Design review: a minibinder for a Geobacteraceae response regulator

The binder covered a mostly helical surface of a Geobacteraceae response regulator, where exposed hydrophobic side chains lay between acidic and basic residues, with loops along the edge. The starting design was a 90-residue minibinder that met this surface mainly through helices 1 and 4. Nothing was measured in a lab: structures and outcomes alike were computed predictions.

Target sequence: MDNLSVLLVEDNVDDEWLALRALRKAGMQEVAVVRDGCEAISWLSSAARNVTVLPDLVLLDLKLPKMDGVEVLRKLRSEAATSRLNVVIVSSSEEPHVLATCRSLGVLGCFQKPLTTQSLSSILQLLPGPVEGAVAV

Starting binder sequence: SMTIEDYIEDLQHLLDRGALNPALAALLKEIVRFLEEQKRQGQAKFSPEAKERLERLVERFEEEARKNPISKSAKMALAILKELIKEMSN

Folding the sequences together gives this model.
């Protein structure tokens, strides 16, 4: 199991616990949690400035207080330091146009809540690996 | 992959949160005791007999949970229990 670093952006404590459970079972030991969109931007901006380390994966809920997840995603893509972050959407039921917007902003995928061990396994398969090369799927 | 100990820890977390009513908490404690016994036996997977007993305990938990609007903690426990049966059996 790779020791990937993950930022979980989730404001609901039960959804957070389930996501952290799935991440722990997948062997992810470096997981940070933020609970609103403004906190997510602040956390990632600090990491980009080398206060911490940018995560290998961002798990992003779309319905967040203060700044919703689509706005977070737009801000991340607009900044050179964060524009290539691996982002996966994990959210409730969303309208197709919202999901299409997220896909146009280069997310690796969109998954419905709850985050399960099986859905996390699928998410991890989307990440670029050292043996797959840049051109492969 | 997850071990029986991993599942025991998850279920104990739900018990410790205190959100289950007493009847559900008692049933979940019975399930945890069953899992502790299976852990002591050193088995990586359940025997068919152990699986059947676990399924009966989980069914009792599910039936009790349905008597009232099912709480989020009961739903979380059921999801973990069903995963456990699937993962620790063949």
């Amino acid at each position: 199991m790779d020791n990937l670093s993950v930022l979980l952006v989730e404001d609901n404590v039960d959804d957070e616990w389930l996501a952290l459970r799935a991440l722990r079972k997948a062997g992810m030991q470096e997981v940070a949690v933020v609970r609103d969109g403004c906190e997510a931007i602040s956390w990632l901006s600090s990491a980009a400035r080398n206060v911490t380390v940018l995560p290998d994966l961002v798990l992003l809920d779309l319905k967040l207080p203060k700044m919703d997840g689509v706005e977070v995603l737009r801000k991340l893509r607009s900044e050179a330091a964060t524009s290539r972050l691996n982002v996966v959407i994990v959210s409730s039921s969303e309208e197709p146009h919202v999901l299409a917007t997220c896909r146009s902003l280069g997310v690796l995928g969109c998954f419905q809540k709850p985050l399960t061990t099986q859905s996390l396994s699928s998410i991890l398969q989307l990440l670029p690996g050292p043996v797959e090369g840049a051109v492969a799927v | 992959s997850m071990t029986i100990e991993d599942y025991i820890e998850d279920l104990q977390h739900l018990l410790d949160r205190g959100a289950l009513n007493p009847a559900l908490a008692a049933l979940l404690k019975e399930i945890v005791r069953f899992l502790e016994e299976q852990k002591r036996q050193g088995q990586a997977k359940f025997s068919p007999e152990a699986k059947e007993r676990l399924e009966r305990l989980v069914e009792r938990f599910e039936e009790e949970a349905r008597k009232n609007p099912i709480s989020k903690s009961a739903k979380m426990a059921l999801a973990i229990l069903k995963e456990l049966i699937k993962e620790m059996s063949n």

Each step mutated the working design, meaning the best design up to that point, and was compared with it. All mutations were in the binder.

1. With M2H/R17W, predicted affinity fell sharply. Binder M2, in a loop, had rested against target K25, and binder R17 on helix 1 had formed a salt bridge with target D14. The variant could not be placed reliably on the target. Tryptophan cannot replace arginine's charge, which may have mattered, but the effects of the mutations were not separated.

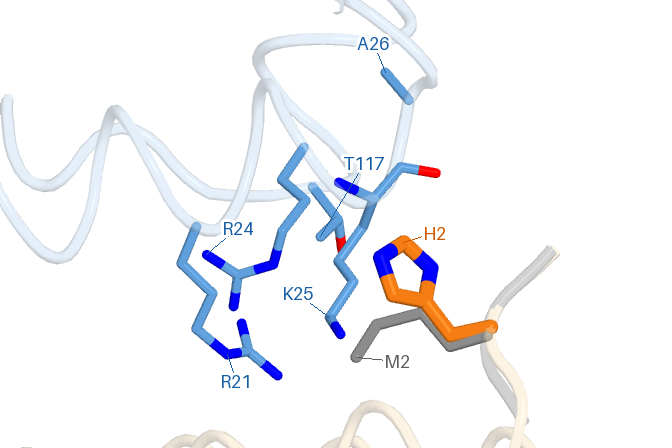
M2H near target R21, R24 and K25, overlaid on the earlier pose, with the old side chain gray, the new one orange and target residues blue. Here and below, any dashes link polar atoms that lie close in one sampled model; the discussion ignores those that don't recur across predictions.

2. For the K72T variant, modelled binding deteriorated. From helix 4, binder K72 had hydrogen-bonded to target N12, lain against target D14 and paired with target D15. Threonine, short and neutral, probably could not serve this acidic patch, although no dependable pose emerged to show it.

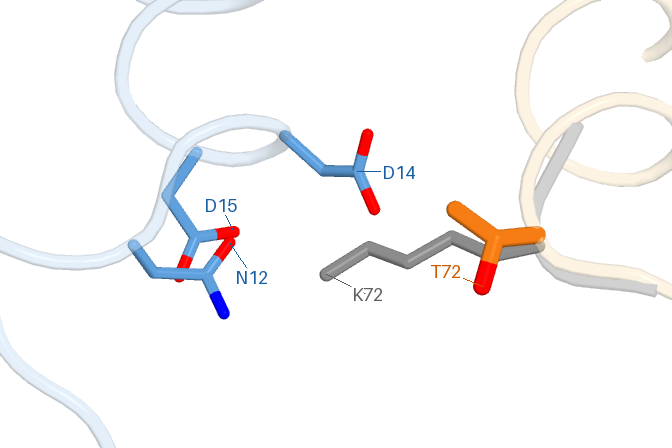
K72T beside target N12, D14 and D15, overlaid on the earlier pose.

3. Binding strength for S1Y/Y7H was predicted to be lower than for the working design. Binder S1, in a loop, had made no lasting contact, and Y7 on helix 1 had only grazed target R21. The variant's placement was uncertain, and these sparse contacts did not explain the loss.

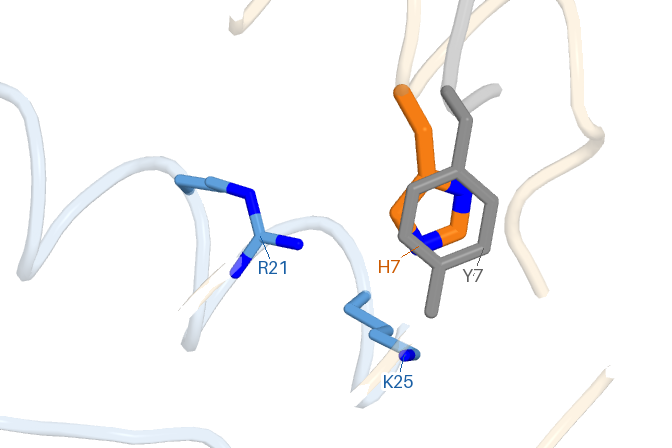
Y7H with target R21 and K25.

4. Set against the working design, E83N came out far worse in predicted binding. Binder E83 on helix 4 had formed a salt bridge with target R21, and the variant had no trustworthy pose. Asparagine is shorter than glutamate and uncharged, so losing that pairing was a likely cause.

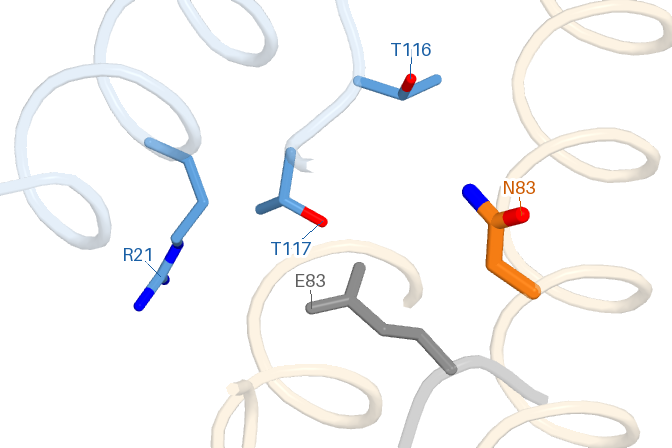
E83N with target R21, T116 and T117.

5. For D10Y/E83I, the predicted outcome was a loss of affinity. Binder D10 on helix 1 had lain against target W17 and R21 and formed salt bridges with target R21 and R24, while binder E83 had also paired with that R21. No reliable complex was obtained. Removing both acids plausibly left the target's arginines without partners, though the decline was smaller than with E83N alone.

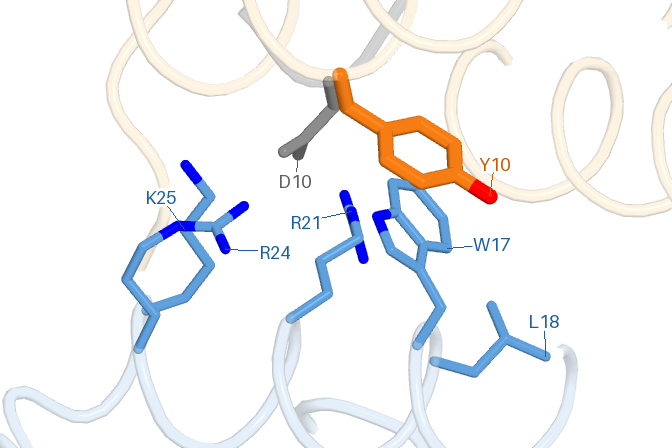
D10Y near target W17, R21 and R24, overlaid on the earlier pose.

6. The E83K/K86S variant was predicted to be a much weaker binder than the working design. On helix 4, lysine put a positive charge where binder E83 had paired with target R21, and serine replaced a lysine that had only brushed target Q118. Charge repulsion was a reasonable suspect, but the pose was unresolved and neither mutation was tested alone.

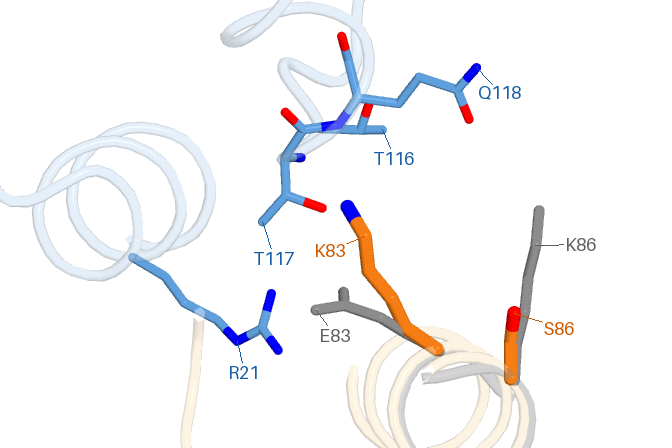
E83K/K86S near target R21, T117 and Q118, overlaid on the earlier pose.

7. With R17V/I80S, expected affinity dropped steeply. Binder I80 on helix 4 had nestled against target W17 and R21, and binder R17 had paired with target D14. The variant found no convincing position on the target. Serine offered little nonpolar surface and valine no charge, so either mutation could have done the damage.

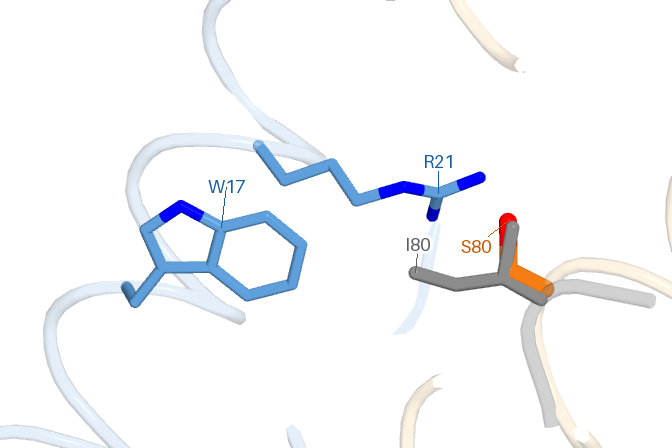
I80S beside target W17 and R21, overlaid on the earlier pose.

8. For the D6N variant, predicted binding stayed about the same. Binder D6 on helix 1 had formed a salt bridge with target K25, whereas asparagine kept no consistent contact. That bridge apparently contributed little, as is common for charge pairs exposed to water. The mutation was not carried forward.

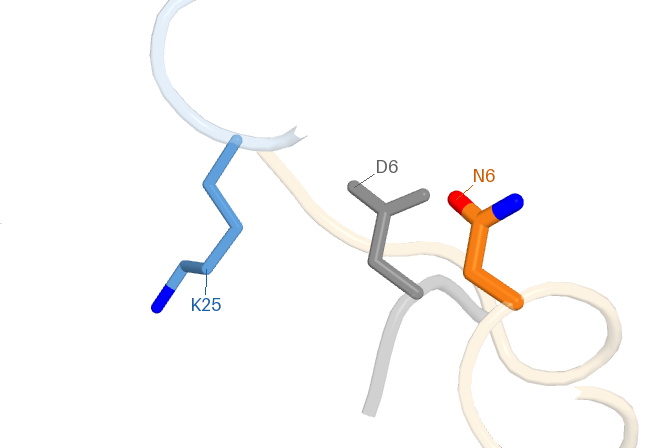
D6N with target K25.

9. Computed binding strength for Y7W/D10E was lower than for the working design. Binder Y7 had made only glancing contact with target R21, but binder D10 had engaged target W17, R21 and R24. The new contacts could not be established. Glutamate preserved the charge, which suggested that its extra length, the bulkier tryptophan at binder position 7, or both were poorly accommodated.

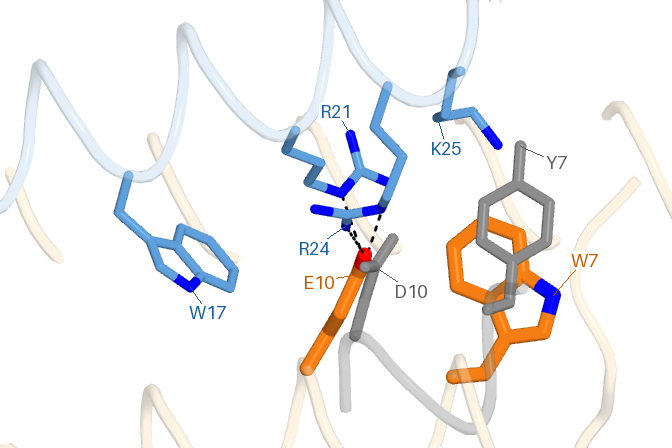
Y7W/D10E with target W17, R21, R24 and K25.

10. Compared with the working design, H13F fared worse in predicted binding. Binder H13 on helix 1 had leaned on target W17 and hydrogen-bonded to it. Phenylalanine kept a flat ring but was larger and lacked histidine's nitrogens. A small polar ring may have suited this spot better, though the variant gave no firm pose to check.

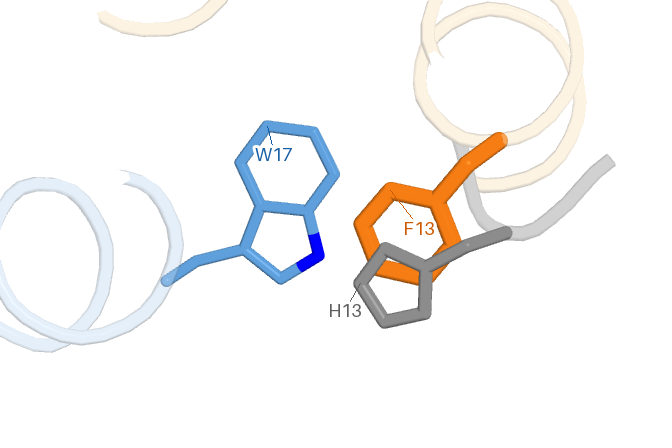
H13F with target W17.

11. For K72S/E83F, the prediction was reduced affinity. Binder K72 had reached target N12, D14 and D15, and binder E83 had paired with target R21. The variant's binding geometry remained unclear. Helix 4 had lost charges complementary to both sides of the site, and the result agreed with the earlier single mutations at these positions.

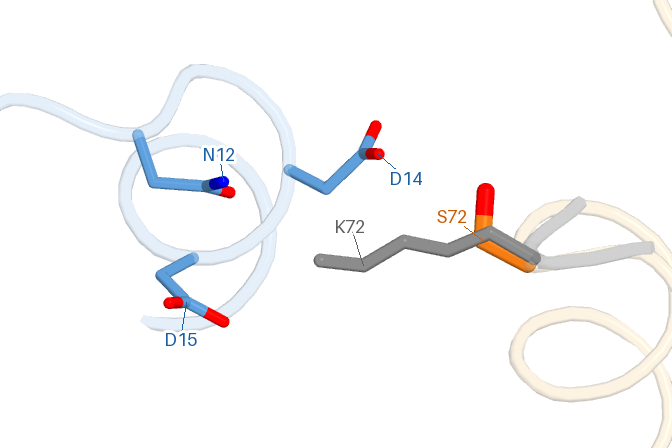
K72S beside target N12, D14 and D15, overlaid on the earlier pose.

12. The E83L/K86Y variant was modelled as a weaker binder than the working design. Leucine could not reproduce the salt bridge from binder E83 to target R21, while binder K86 had scarcely reached target Q118. No credible pose resulted. The missing acid was the likelier cause, although an effect of the tyrosine could not be excluded.

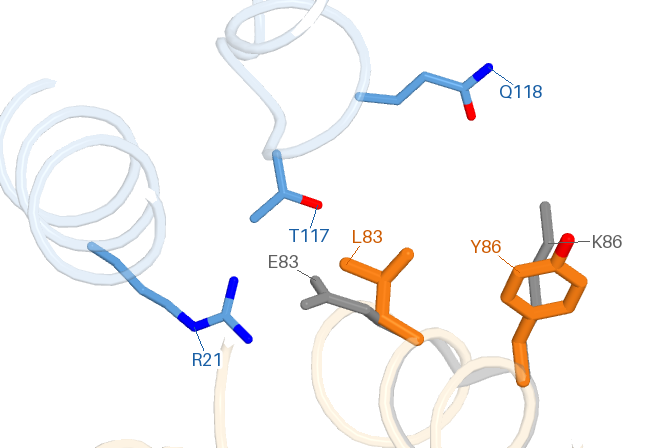
E83L/K86Y near target R21, T117 and Q118, overlaid on the earlier pose.

13. With A19G, predicted affinity increased. Binder position 19 lay in a loop, and neither alanine nor glycine held a lasting contact with the target, so the contacts did not explain the gain. Glycine permits backbone angles that are unfavorable for alanine and may have eased the turn after helix 1. The A19G variant replaced the starting sequence as the working design.

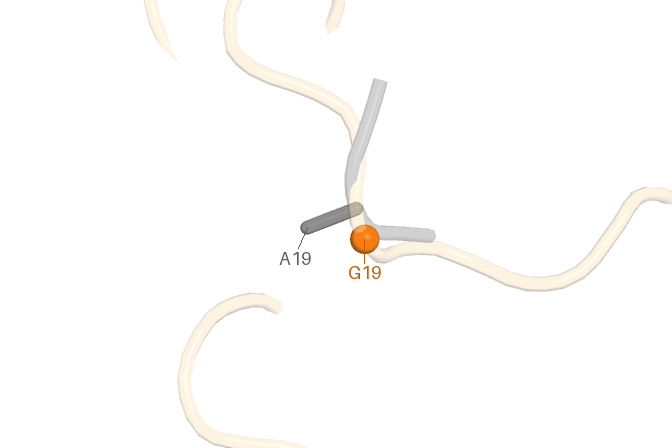
A19G, with the old binder overlaid on the new pose and no target residue near enough to draw.

14. For the A79F variant, modelled binding improved greatly. Binder A79 on helix 4 had only skimmed target P114, whereas phenylalanine settled against target L18 and T116. The larger ring probably covered nonpolar surface that a methyl group could not reach. The working design now carried A19G/A79F.

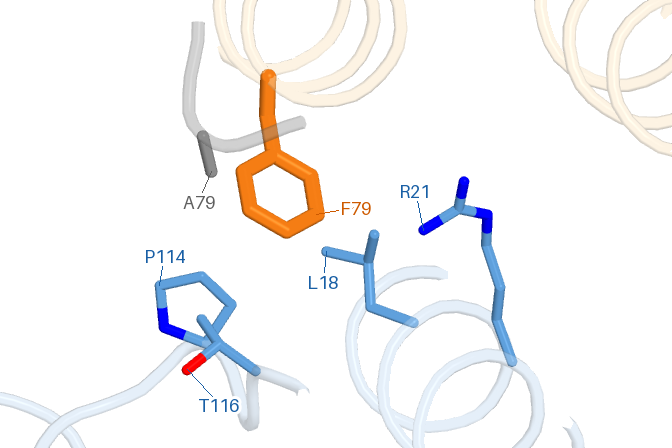
A79F with target L18, R21, P114 and T116.

15. Binding strength for Q43R/M76R was computed to be lower than for the working design. Binder position 43, in a loop, had no persistent target contact before or after. On helix 4, binder M76 had rested on target D14, W17 and L18. Arginine there still lay against target D14 and L18 and no longer against W17, while adding a hydrogen bond to target N12 and salt bridges with target D14 and D15. Binder I80 gained contact with target L18, but binder H13 lost its hydrogen bond to target W17, and binder K72 its bridge to target D15. The new pairings may therefore have partly displaced existing ones, though the contribution of Q43R was unknown. The working design stayed as it was.

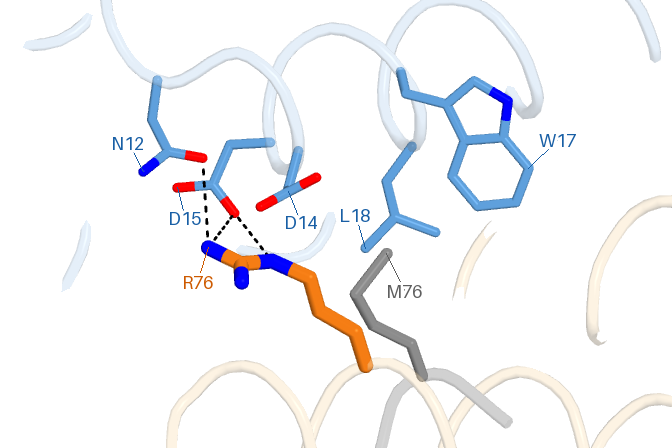
M76R with target N12, D14, D15, W17 and L18.

16. Relative to the working design, H13Q/I80E was far worse in expected binding. Binder H13 and I80 had both lain against target W17, with the histidine hydrogen-bonding to it and the isoleucine also touching target R21. The variant could not be positioned with any certainty. As in step 7, a polar residue at binder position 80 accompanied a large loss, suggesting a need for hydrophobic cover there, but each case included a second mutation.

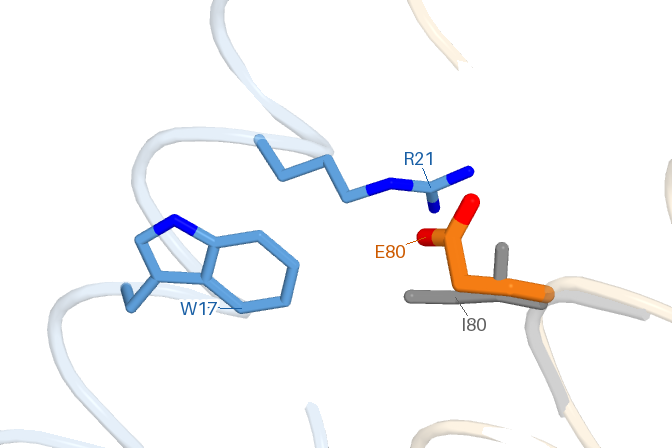
I80E beside target W17 and R21, overlaid on the earlier pose.

17. The M76R/F79A variant was predicted to be a stronger binder than the working design. Binder R76 gave up methionine's contact with target W17, stayed against target D14 and L18, and formed a salt bridge with target D15. Restoring binder A79 removed the ring from target L18 and T116, leaving only faint contact with target P114 and T116. Binder K75 now met target P114, and binder I80 reached target L18. The hydrogen bond from binder H13 and the salt bridge from binder K72 disappeared just as in step 15, so those losses alone could not explain the earlier decline. Arginine may have fitted the acidic patch better without a bulky neighbor one helical turn away, or Q43R may have been the liability in that step. Both mutations were kept.

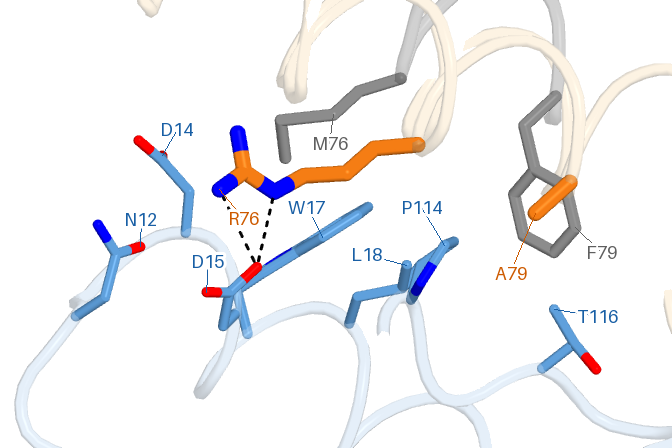
M76R/F79A with target D14, D15, L18, P114 and T116 among the residues drawn.

The best design overall came from step 17. Because binder position 79 had returned to alanine, it differed from the start only by A19G/M76R. Its predicted binding was far better than that of the starting design, and its interface was modelled with confidence.

Final binder sequence: SMTIEDYIEDLQHLLDRGGLNPALAALLKEIVRFLEEQKRQGQAKFSPEAKERLERLVERFEEEARKNPISKSAKRALAILKELIKEMSN

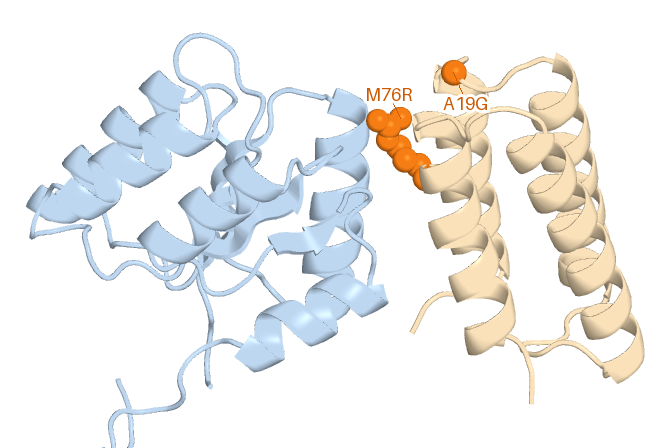
The whole final complex, with the target pale blue, the binder pale orange and the side chains changed by A19G/M76R shown as orange spheres.

The predictions favored a binder that covered target W17 and L18 and matched the charges on either side. In the center, hydrophobic binder I80 lay against both residues, while binder L14 and H13 flanked the tryptophan. On the basic side, acids were preferred: binder D10 and E83 paired with target R21, and binder E83 and E87 with target K25, with binder M2 resting alongside. On the acidic side, long positive side chains were preferred, with binder R17 paired to target D14 and binder R76 to target D15. Away from the interface, glycine was favored over alanine at binder position 19.

On binder helix 4, the predictions supported F79 alongside M76 and, more strongly, R76 alongside A79. The only variant combining R76 with F79 also carried Q43R and lost ground, so there was no evidence that the gains would add. The charge on binder D6 appeared dispensable, whereas K72 mattered in the starting design and was not retested beside R76. The clearest changes to avoid in the binder were removing the acid at position 83 and putting phenylalanine at position 13. On the weaker evidence of paired mutations, the predictions also disfavored replacing binder D10 or R17, or making position 80 polar.